Designing a nanobody against ribosomal RNA small subunit methyltransferase G

The target, from Acidithiobacillaceae: MDGNALRQSLDQGLLAMDLDQEISPQARERLLRYLAELMSWNRTHNLTAIRDPSAAVYRHLLDSMALLPFLPKDRPVYDIGSGAGLPGIPLAVARPQQPFVLVEPAGKRVAFLRHVLSLLGLEQVEVRAQRAEELRYVDGMVLVSRATAELAEFLVMTQSCLQPGVALLLAKGPSWAEEMSRLPPDWAARFVAQPLTVPGQPPRFALCAELESAASSSHWSVPPAVGIL

The starting nanobody: QVQLVESGGGLVQAGGSLRLSCVVSGSLSGVKAAGWYRQAPGKQRELVAAILSDGSTIYVDSVKGRFTISKDNAKKTVYLQMNSLKPEDTADYFCNLLRLRRRIENVWGQGTQVTVSS

A model of the two together, with the target as the first chain:
Amino acid sequence: MDGNALRQSLDQGLLAMDLDQEISPQARERLLRYLAELMSWNRTHNLTAIRDPSAAVYRHLLDSMALLPFLPKDRPVYDIGSGAGLPGIPLAVARPQQPFVLVEPAGKRVAFLRHVLSLLGLEQVEVRAQRAEELRYVDGMVLVSRATAELAEFLVMTQSCLQPGVALLLAKGPSWAEEMSRLPPDWAARFVAQPLTVPGQPPRFALCAELESAASSSHWSVPPAVGIL
Amino acid sequence: QVQLVESGGGLVQAGGSLRLSCVVSGSLSGVKAAGWYRQAPGKQRELVAAILSDGSTIYVDSVKGRFTISKDNAKKTVYLQMNSLKPEDTADYFCNLLRLRRRIENVWGQGTQVTVSS
Repeated sequence: MDGNALRQSLDQGLLAMDLDQEISPQARERLLRYLAELMSWNRTHNLTAIRDPSAAVYRHLLDSMALLPFLPKDRPVYDIGSGAGLPGIPLAVARPQQPFVLVEPAGKRVAFLRHVLSLLGLEQVEVRAQRAEELRYVDGMVLVSRATAELAEFLVMTQSCLQPGVALLLAKGPSWAEEMSRLPPDWAARFVAQPLTVPGQPPRFALCAELESAASSSHWSVPPAVGIL
Repeated sequence: QVQLVESGGGLVQAGGSLRLSCVVSGSLSGVKAAGWYRQAPGKQRELVAAILSDGSTIYVDSVKGRFTISKDNAKKTVYLQMNSLKPEDTADYFCNLLRLRRRIENVWGQGTQVTVSS
């Protein structure tokens, strides 16, 4: 990989996204080192469909960083279905003082995650080799995801965590409105869609919610009725 | 606390224009995004347009080229210029602010009704 060209692409993207003052030179070096390891392991582990490092700067690093303006500080972040560590690892590199948990059940991906965390020295990041359904509520959790599961399915998978004081920050492609339409109205009303803009890339959206005690929160007919409230 | 007050709605003939205003009372500290949503009778509230703190904007396809979102930070106001209005634009229009402090705060206004007659 041409490290200078990838640095320039990252720097230009961060500037265009108004993130240049938030991401230190040291953090940028960690992002590029993460990307190099991802591309290297991808040759034998099929961790991502994106094989071009230049494309991965935009579609992986910058796409993950687009969530940063919406990510609460001083709360534990849970990357549900983290896969190759996206968006969790890029966000954790940007937030070295914030605790992160990468939730991923697949052994090959877990091996990669543990390797990269050790290599980057990200001591605030924990890998949990488990299914999302096995997570337990922690006060103040922020659930993040780039996972491909449909929104309704994601809420069912994470229902054990869905209590007041939990935030959700879910990155979605153009199908987000269709996925929202399949939710019960009271759940759909909890989400606000915010654009995620990456230079030269198709629009993506963050579905943002902060769960609160509300009279109507008991109306979801599937997960909240099952011992959570 | 932050409060939002919308104005500028009303009855207009198809092809006409309206400008909605959303005045923010309170601090703009932590504001990351502002947007306009609408809700027609019997439908879910839907995004119309959003503007991020970096000035980037997005519009749903049904309003592209006809609606423009903008902001004036000195006046603490978010605008939606609506041109070439159609009867299907009839809805309650709501202003939203996303504030990021310790929590993700979605602040909503009370809404302003827009009615487009054919």

The site spans the target's P69–R75 stretch, strand residues V192–L196 and F205–E210, and neighbouring helices and loops. Numbering is sequential along each chain, not by an antibody scheme. All structures here are modeled, so every effect on binding is a prediction, not a measurement. Each trial mutates the baseline, the best nanobody so far.

Could you check whether R99L, in CDR3, gives the target a stronger partner than the baseline? Prediction: No, a much weaker one. Binder R99 has no steady target contact, yet with leucine the complex cannot be modeled reliably. Contacts do not explain this; arginine may support the loop's shape.

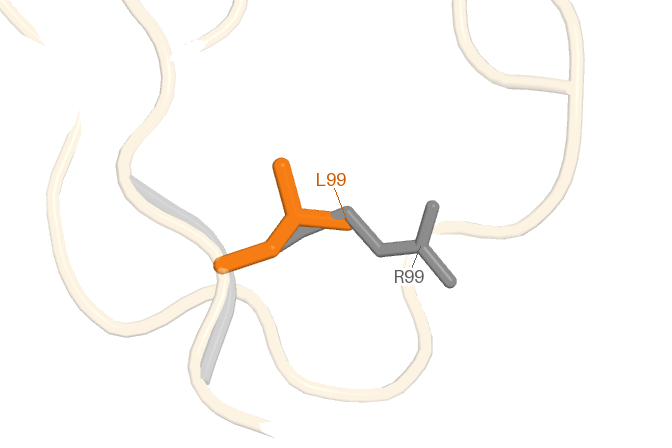
R99L, with no target residue near enough to draw; close-ups show old side chains gray, new ones orange and target residues blue. These views use one predicted model apiece and draw its polar contacts as dashes; the description keeps to bonds found in a majority of the models.

Is the CDR3 variant R103E expected to be the better binder? Prediction: No, far worse. Binder R103 forms salt bridges with target E210 and E212, while the variant has no dependable binding arrangement. Reversing the charge probably turns attraction into repulsion.

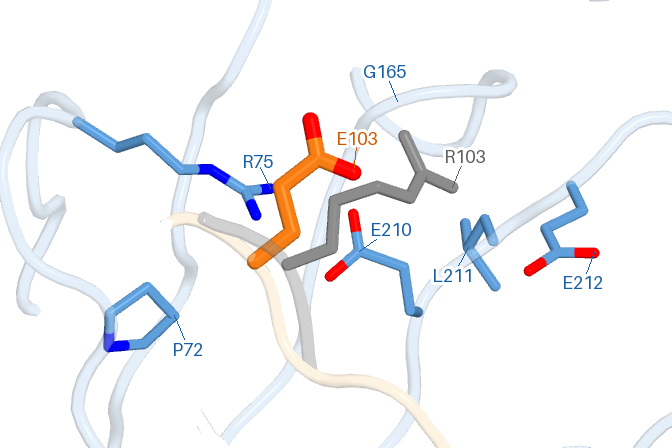
R103E overlaid on the baseline pose, near target R75, E210 and E212.

Can A33N, in CDR1, be regarded as beneficial for engaging the target? Prediction: Yes, greatly. Alanine only grazes target F70 and Q194. Asparagine rests against F70 and hydrogen-bonds to Q194 and the P195 backbone, so its amide seems to reach polar partners that a methyl group cannot use. N33 joins the baseline.

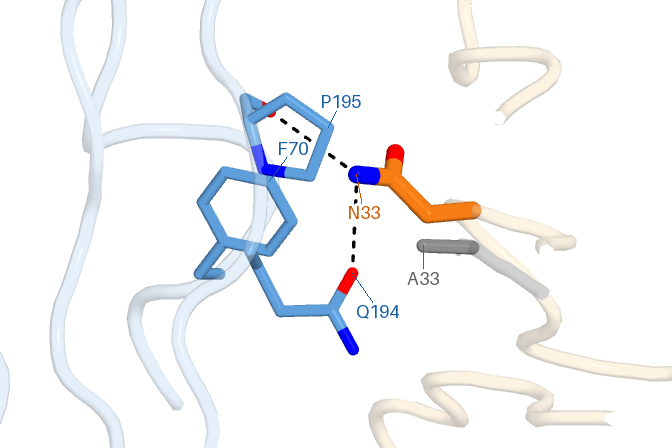
A33N with target F70, Q194 and P195.

What does N33T, at that same position, do to recognition of the target? Prediction: Recognition suffers badly. Threonine keeps a hydrogen bond to target Q194 but loses F70 and the P195 backbone. Polarity alone appears insufficient, and the shorter, branched side chain may lack the reach.

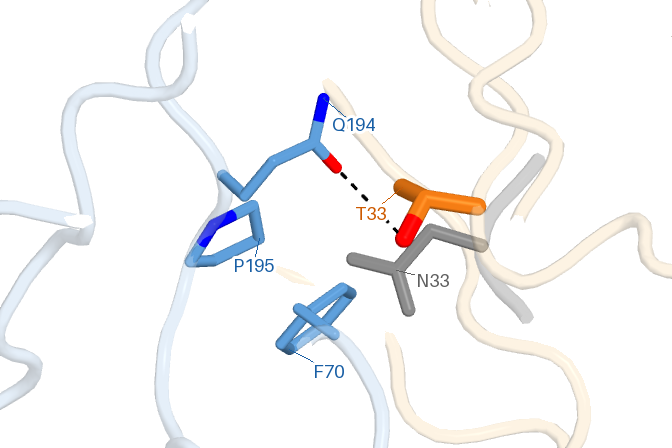
N33T with target F70, Q194 and P195.

Does L98I, in CDR3, strengthen binding? Prediction: No, binding gets much weaker. Isoleucine keeps leucine's contacts with target F70 and Q194 and adds C208, while binder I104 loses C208. That exchange does not readily explain so large a drop.

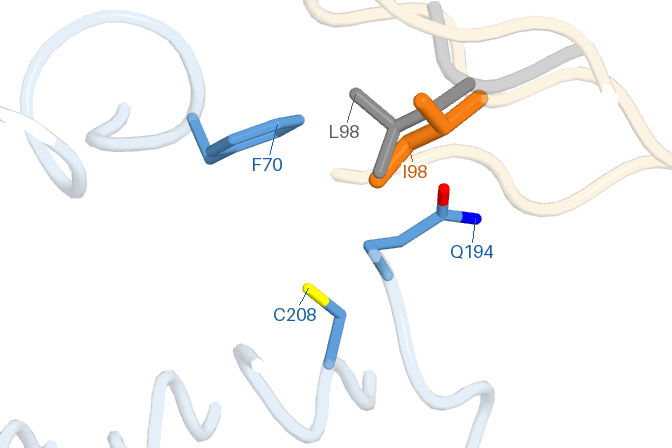
L98I with target F70, Q194 and C208.

Would L100I, also in CDR3, give the target a stronger partner? Prediction: No, a far weaker one. Leucine lies against target F70, L71 and P72, whereas isoleucine misses L71. The nanobody shifts, and its N33 loses the bond to target P195. Branching closer to the backbone may seat this baseline's loop differently.

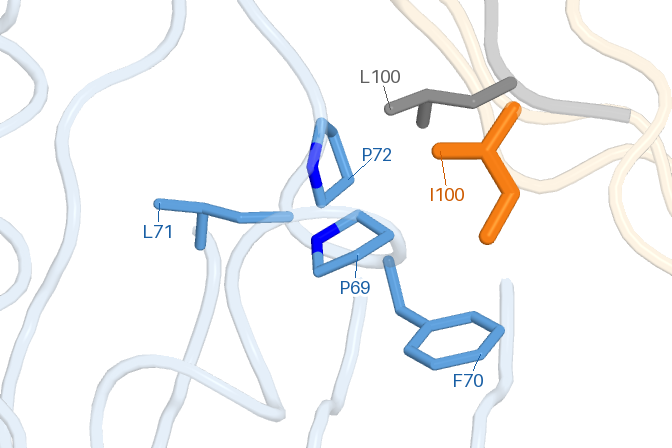
L100I with target P69, F70, L71 and P72.

Is the CDR2 variant I58Y the better binder? Prediction: Yes, better. In this baseline isoleucine touches only target P195. Tyrosine adds target F205, which binder L47 now reaches too. A broad ring plausibly suits this proline and aromatic surface, outweighing losses that include N33's bond to the P195 backbone. Y58 is carried forward.

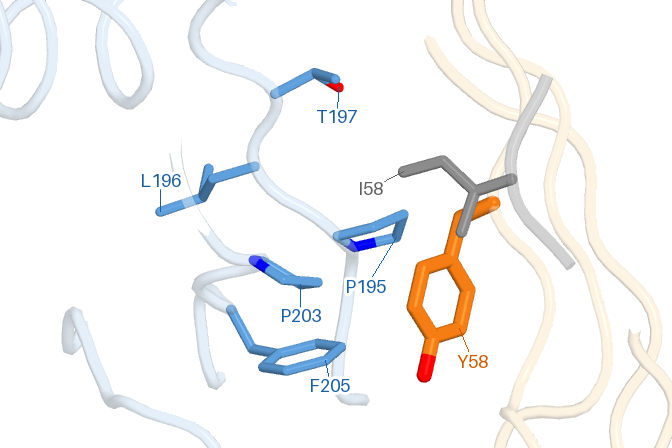
I58Y with target P195, P203 and F205.

With Y58 in place, can L100I be considered beneficial? Prediction: No, it is strongly detrimental. Isoleucine again keeps target F70 and P72 but misses L71. Binder N33, Y37 and L47 also lose packing contacts, suggesting a disturbance that spreads beyond CDR3.

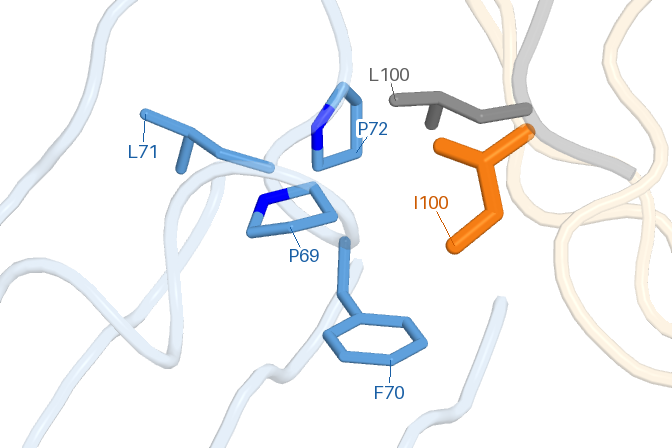
L100I in the Y58 background, with target P69, F70, L71 and P72.

How does L28I, in CDR1, affect recognition? Prediction: Recognition suffers. Neither side chain contacts the target steadily, but binder N96 and N106 lose hydrogen bonds to target Q194. Any effect is presumably indirect, perhaps through loop packing.

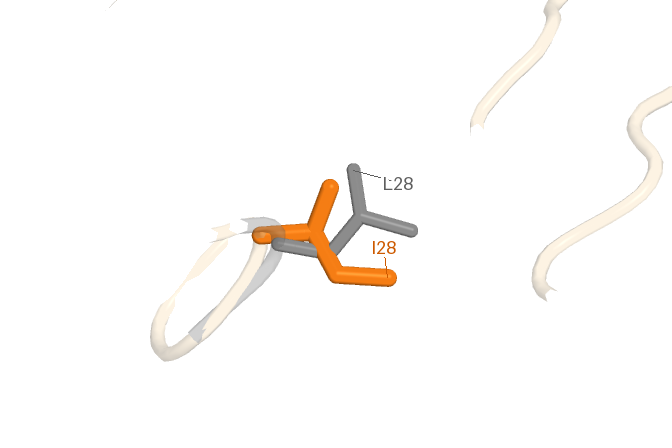
L28I, with no target residue near enough to draw.

Do the CDR3 mutations L100S, I104G and N106T together strengthen binding? Prediction: No, binding gets far weaker. In the baseline, L100 covers target F70–P72, I104 touches P72 and bonds through its backbone to E210, and N106 meets V192 and Q194. The variant yields no trustworthy complex. Removing two hydrophobic side chains is a plausible cause, though no mutation is isolated.

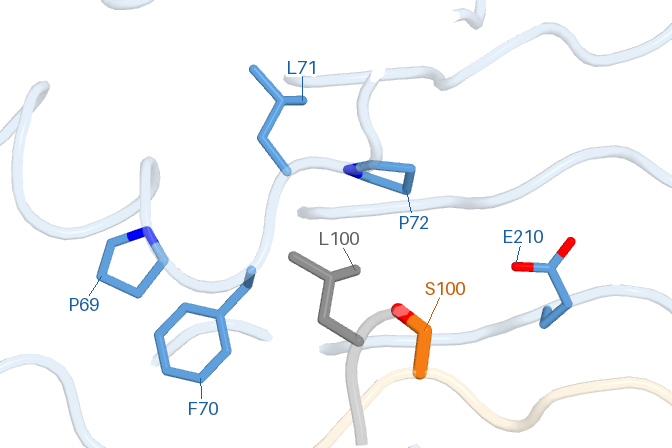
L100S overlaid on the baseline pose, near target F70, L71 and P72.

Could you check whether D54H and S56L in CDR2, with I104T in CDR3, make a stronger partner? Prediction: No, a much weaker one. Histidine hydrogen-bonds to target D18 but lacks aspartate's contact with M17. Leucine cannot make serine's hydrogen bond to target T197, and threonine keeps the backbone bond to E210 while losing P72. Any of these losses could contribute.

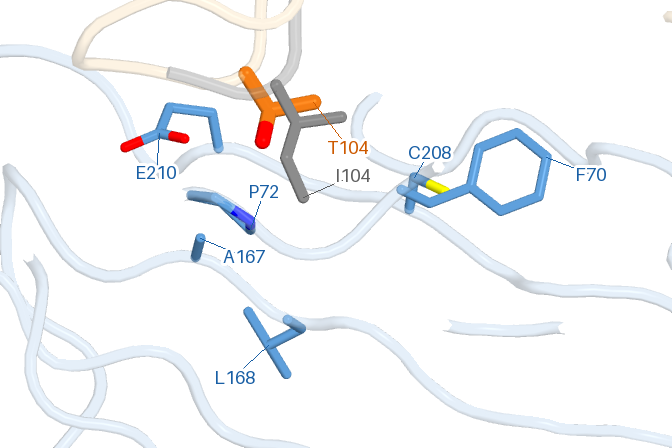
I104T with target P72, A167, C208 and E210.

Is the variant combining A34T in CDR1 with L98I and L100I the better binder? Prediction: Yes, better. Position 34 has no steady target contact before or after. I98 adds target C208 to F70 and Q194, I100 keeps only F70, and binder N33 regains its bond to the P195 backbone. Both isoleucines scored poorly alone, so the side chains may fit as a set, but credit cannot be assigned from this trial. All three enter the baseline.

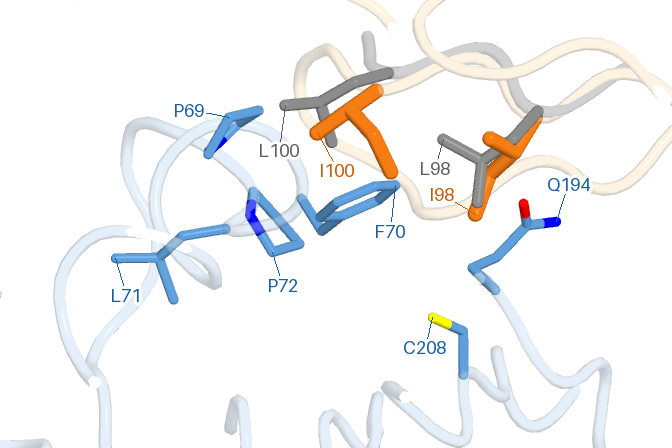
L98I and L100I with target F70, L71, P72, Q194 and C208.

Can S53I in CDR2, with R101K and I104V in CDR3, be regarded as beneficial? Prediction: No, the set is inconsequential. Serine merely brushes target D18 and P69, while isoleucine settles against P69 and F70. Lysine preserves the backbone bond to target K73, and valine keeps P72 and E210 but gives up A167 and C208. Gains and losses may cancel, and the baseline stands.

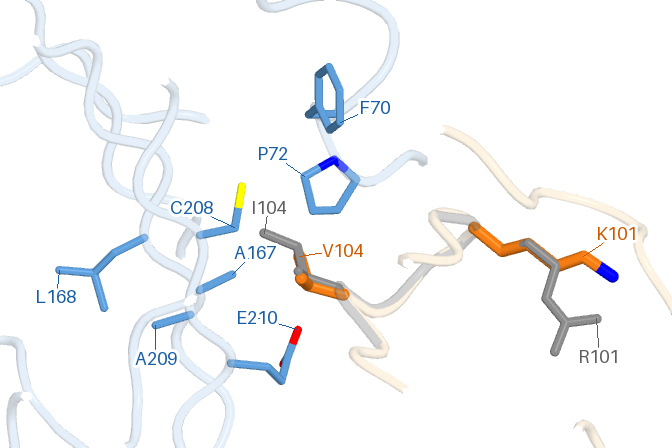
I104V and R101K, with target P72, A167, C208 and E210.

What happens to recognition with I98L, which restores the original CDR3 residue? Prediction: Recognition suffers severely. Leucine holds target F70 and Q194 but loses C208, and binder Y37 and S56 lose hydrogen bonds to target Q194 and T197. Isoleucine is thus favored alongside T34 and I100. Since it also reached C208 when it fared badly, the preference seems to depend on its surroundings.

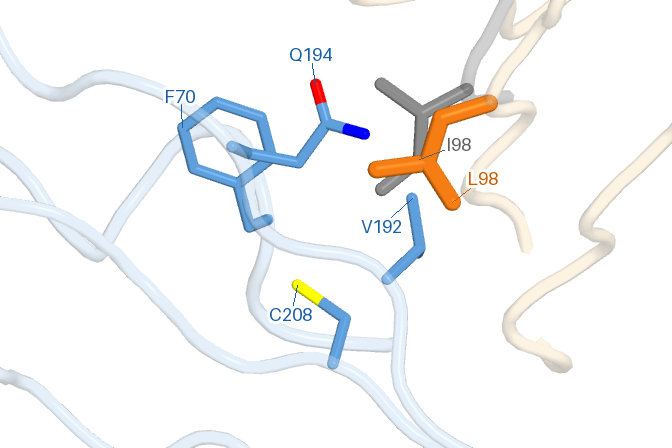
I98L with target F70, Q194 and C208.

Does R102Y, in CDR3, strengthen binding? Prediction: No, binding stays about the same. Tyrosine loses arginine's hydrogen bond to the target D74 backbone, but lies against D74 and R75 and keeps its own backbone bond to R75. A positive charge seems dispensable here. The baseline keeps R102.

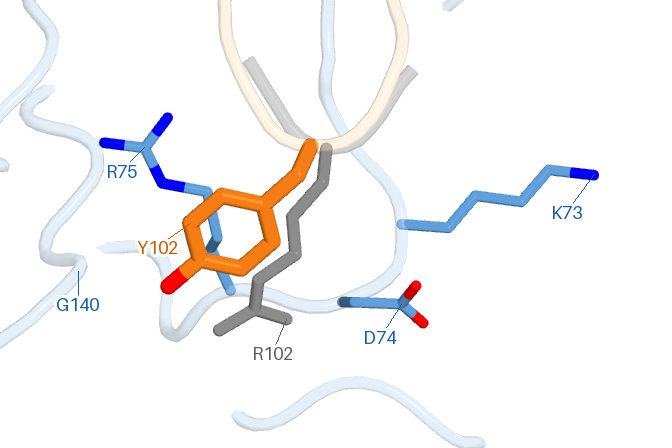
R102Y with target K73, D74 and R75.

Would I104N, in CDR3, give the target a stronger partner? Prediction: No, a far weaker one. Asparagine retains the backbone bond to target E210 but loses isoleucine's packing against P72, A167 and C208. A polar amide probably suits this hydrophobic patch poorly, consistent with valine appearing in a tolerated set, and glycine and threonine in unfavorable ones.

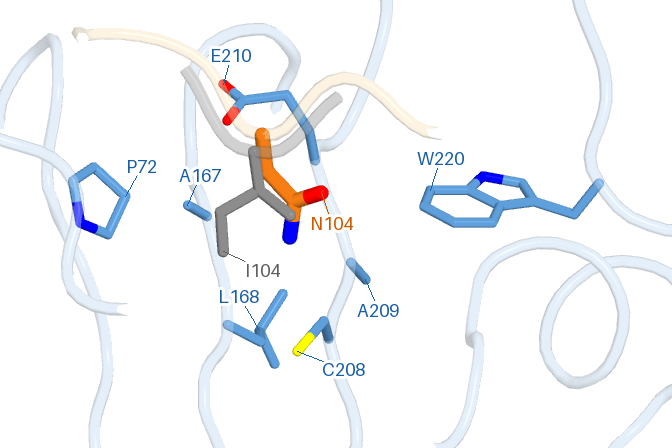
I104N with target P72, A167, C208 and E210.

The best design overall carries A33N, A34T, I58Y, L98I and L100I, and is predicted to bind far better than the starting nanobody: QVQLVESGGGLVQAGGSLRLSCVVSGSLSGVKNTGWYRQAPGKQRELVAAILSDGSTYYVDSVKGRFTISKDNAKKTVYLQMNSLKPEDTADYFCNLIRIRRRIENVWGQGTQVTVSS

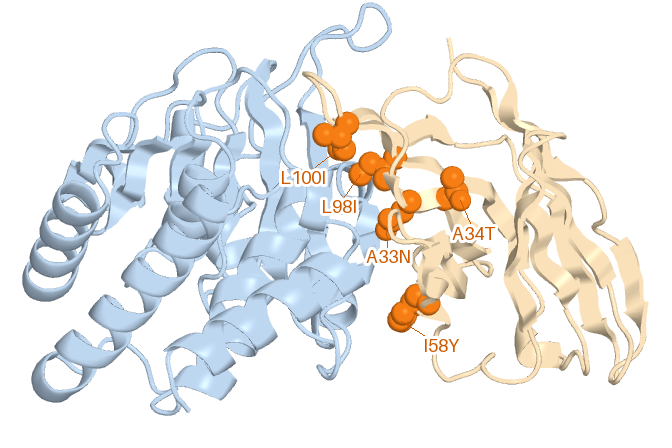
The final complex, target pale blue and binder pale orange, with side chains that differ from the start as orange spheres.

What does this target want from a binder? The predictions favor asparagine at binder position 33, reaching target F70, Q194 and P195, and tyrosine at 58, covering P195, P203 and F205. In CDR3 they favor a positive side chain at 103, facing target E210 and E212, and a hydrophobic one at 104, against P72, A167 and C208. Positions 98 and 100 carry hydrophobic contact with target F70, with isoleucines favored only when paired and accompanied by T34. In the final model, binder Y37 and N96 also hydrogen-bond to target Q194, and framework L47 and W108 add packing, though none of these is varied.

The predictions argue against threonine at binder position 33, a negative charge at 103, a polar side chain at 104, and exchanging leucine and isoleucine singly at 98 or 100. Position 102 accepts either arginine or tyrosine, whereas L28 and R99 appear worth keeping even without steady target contacts.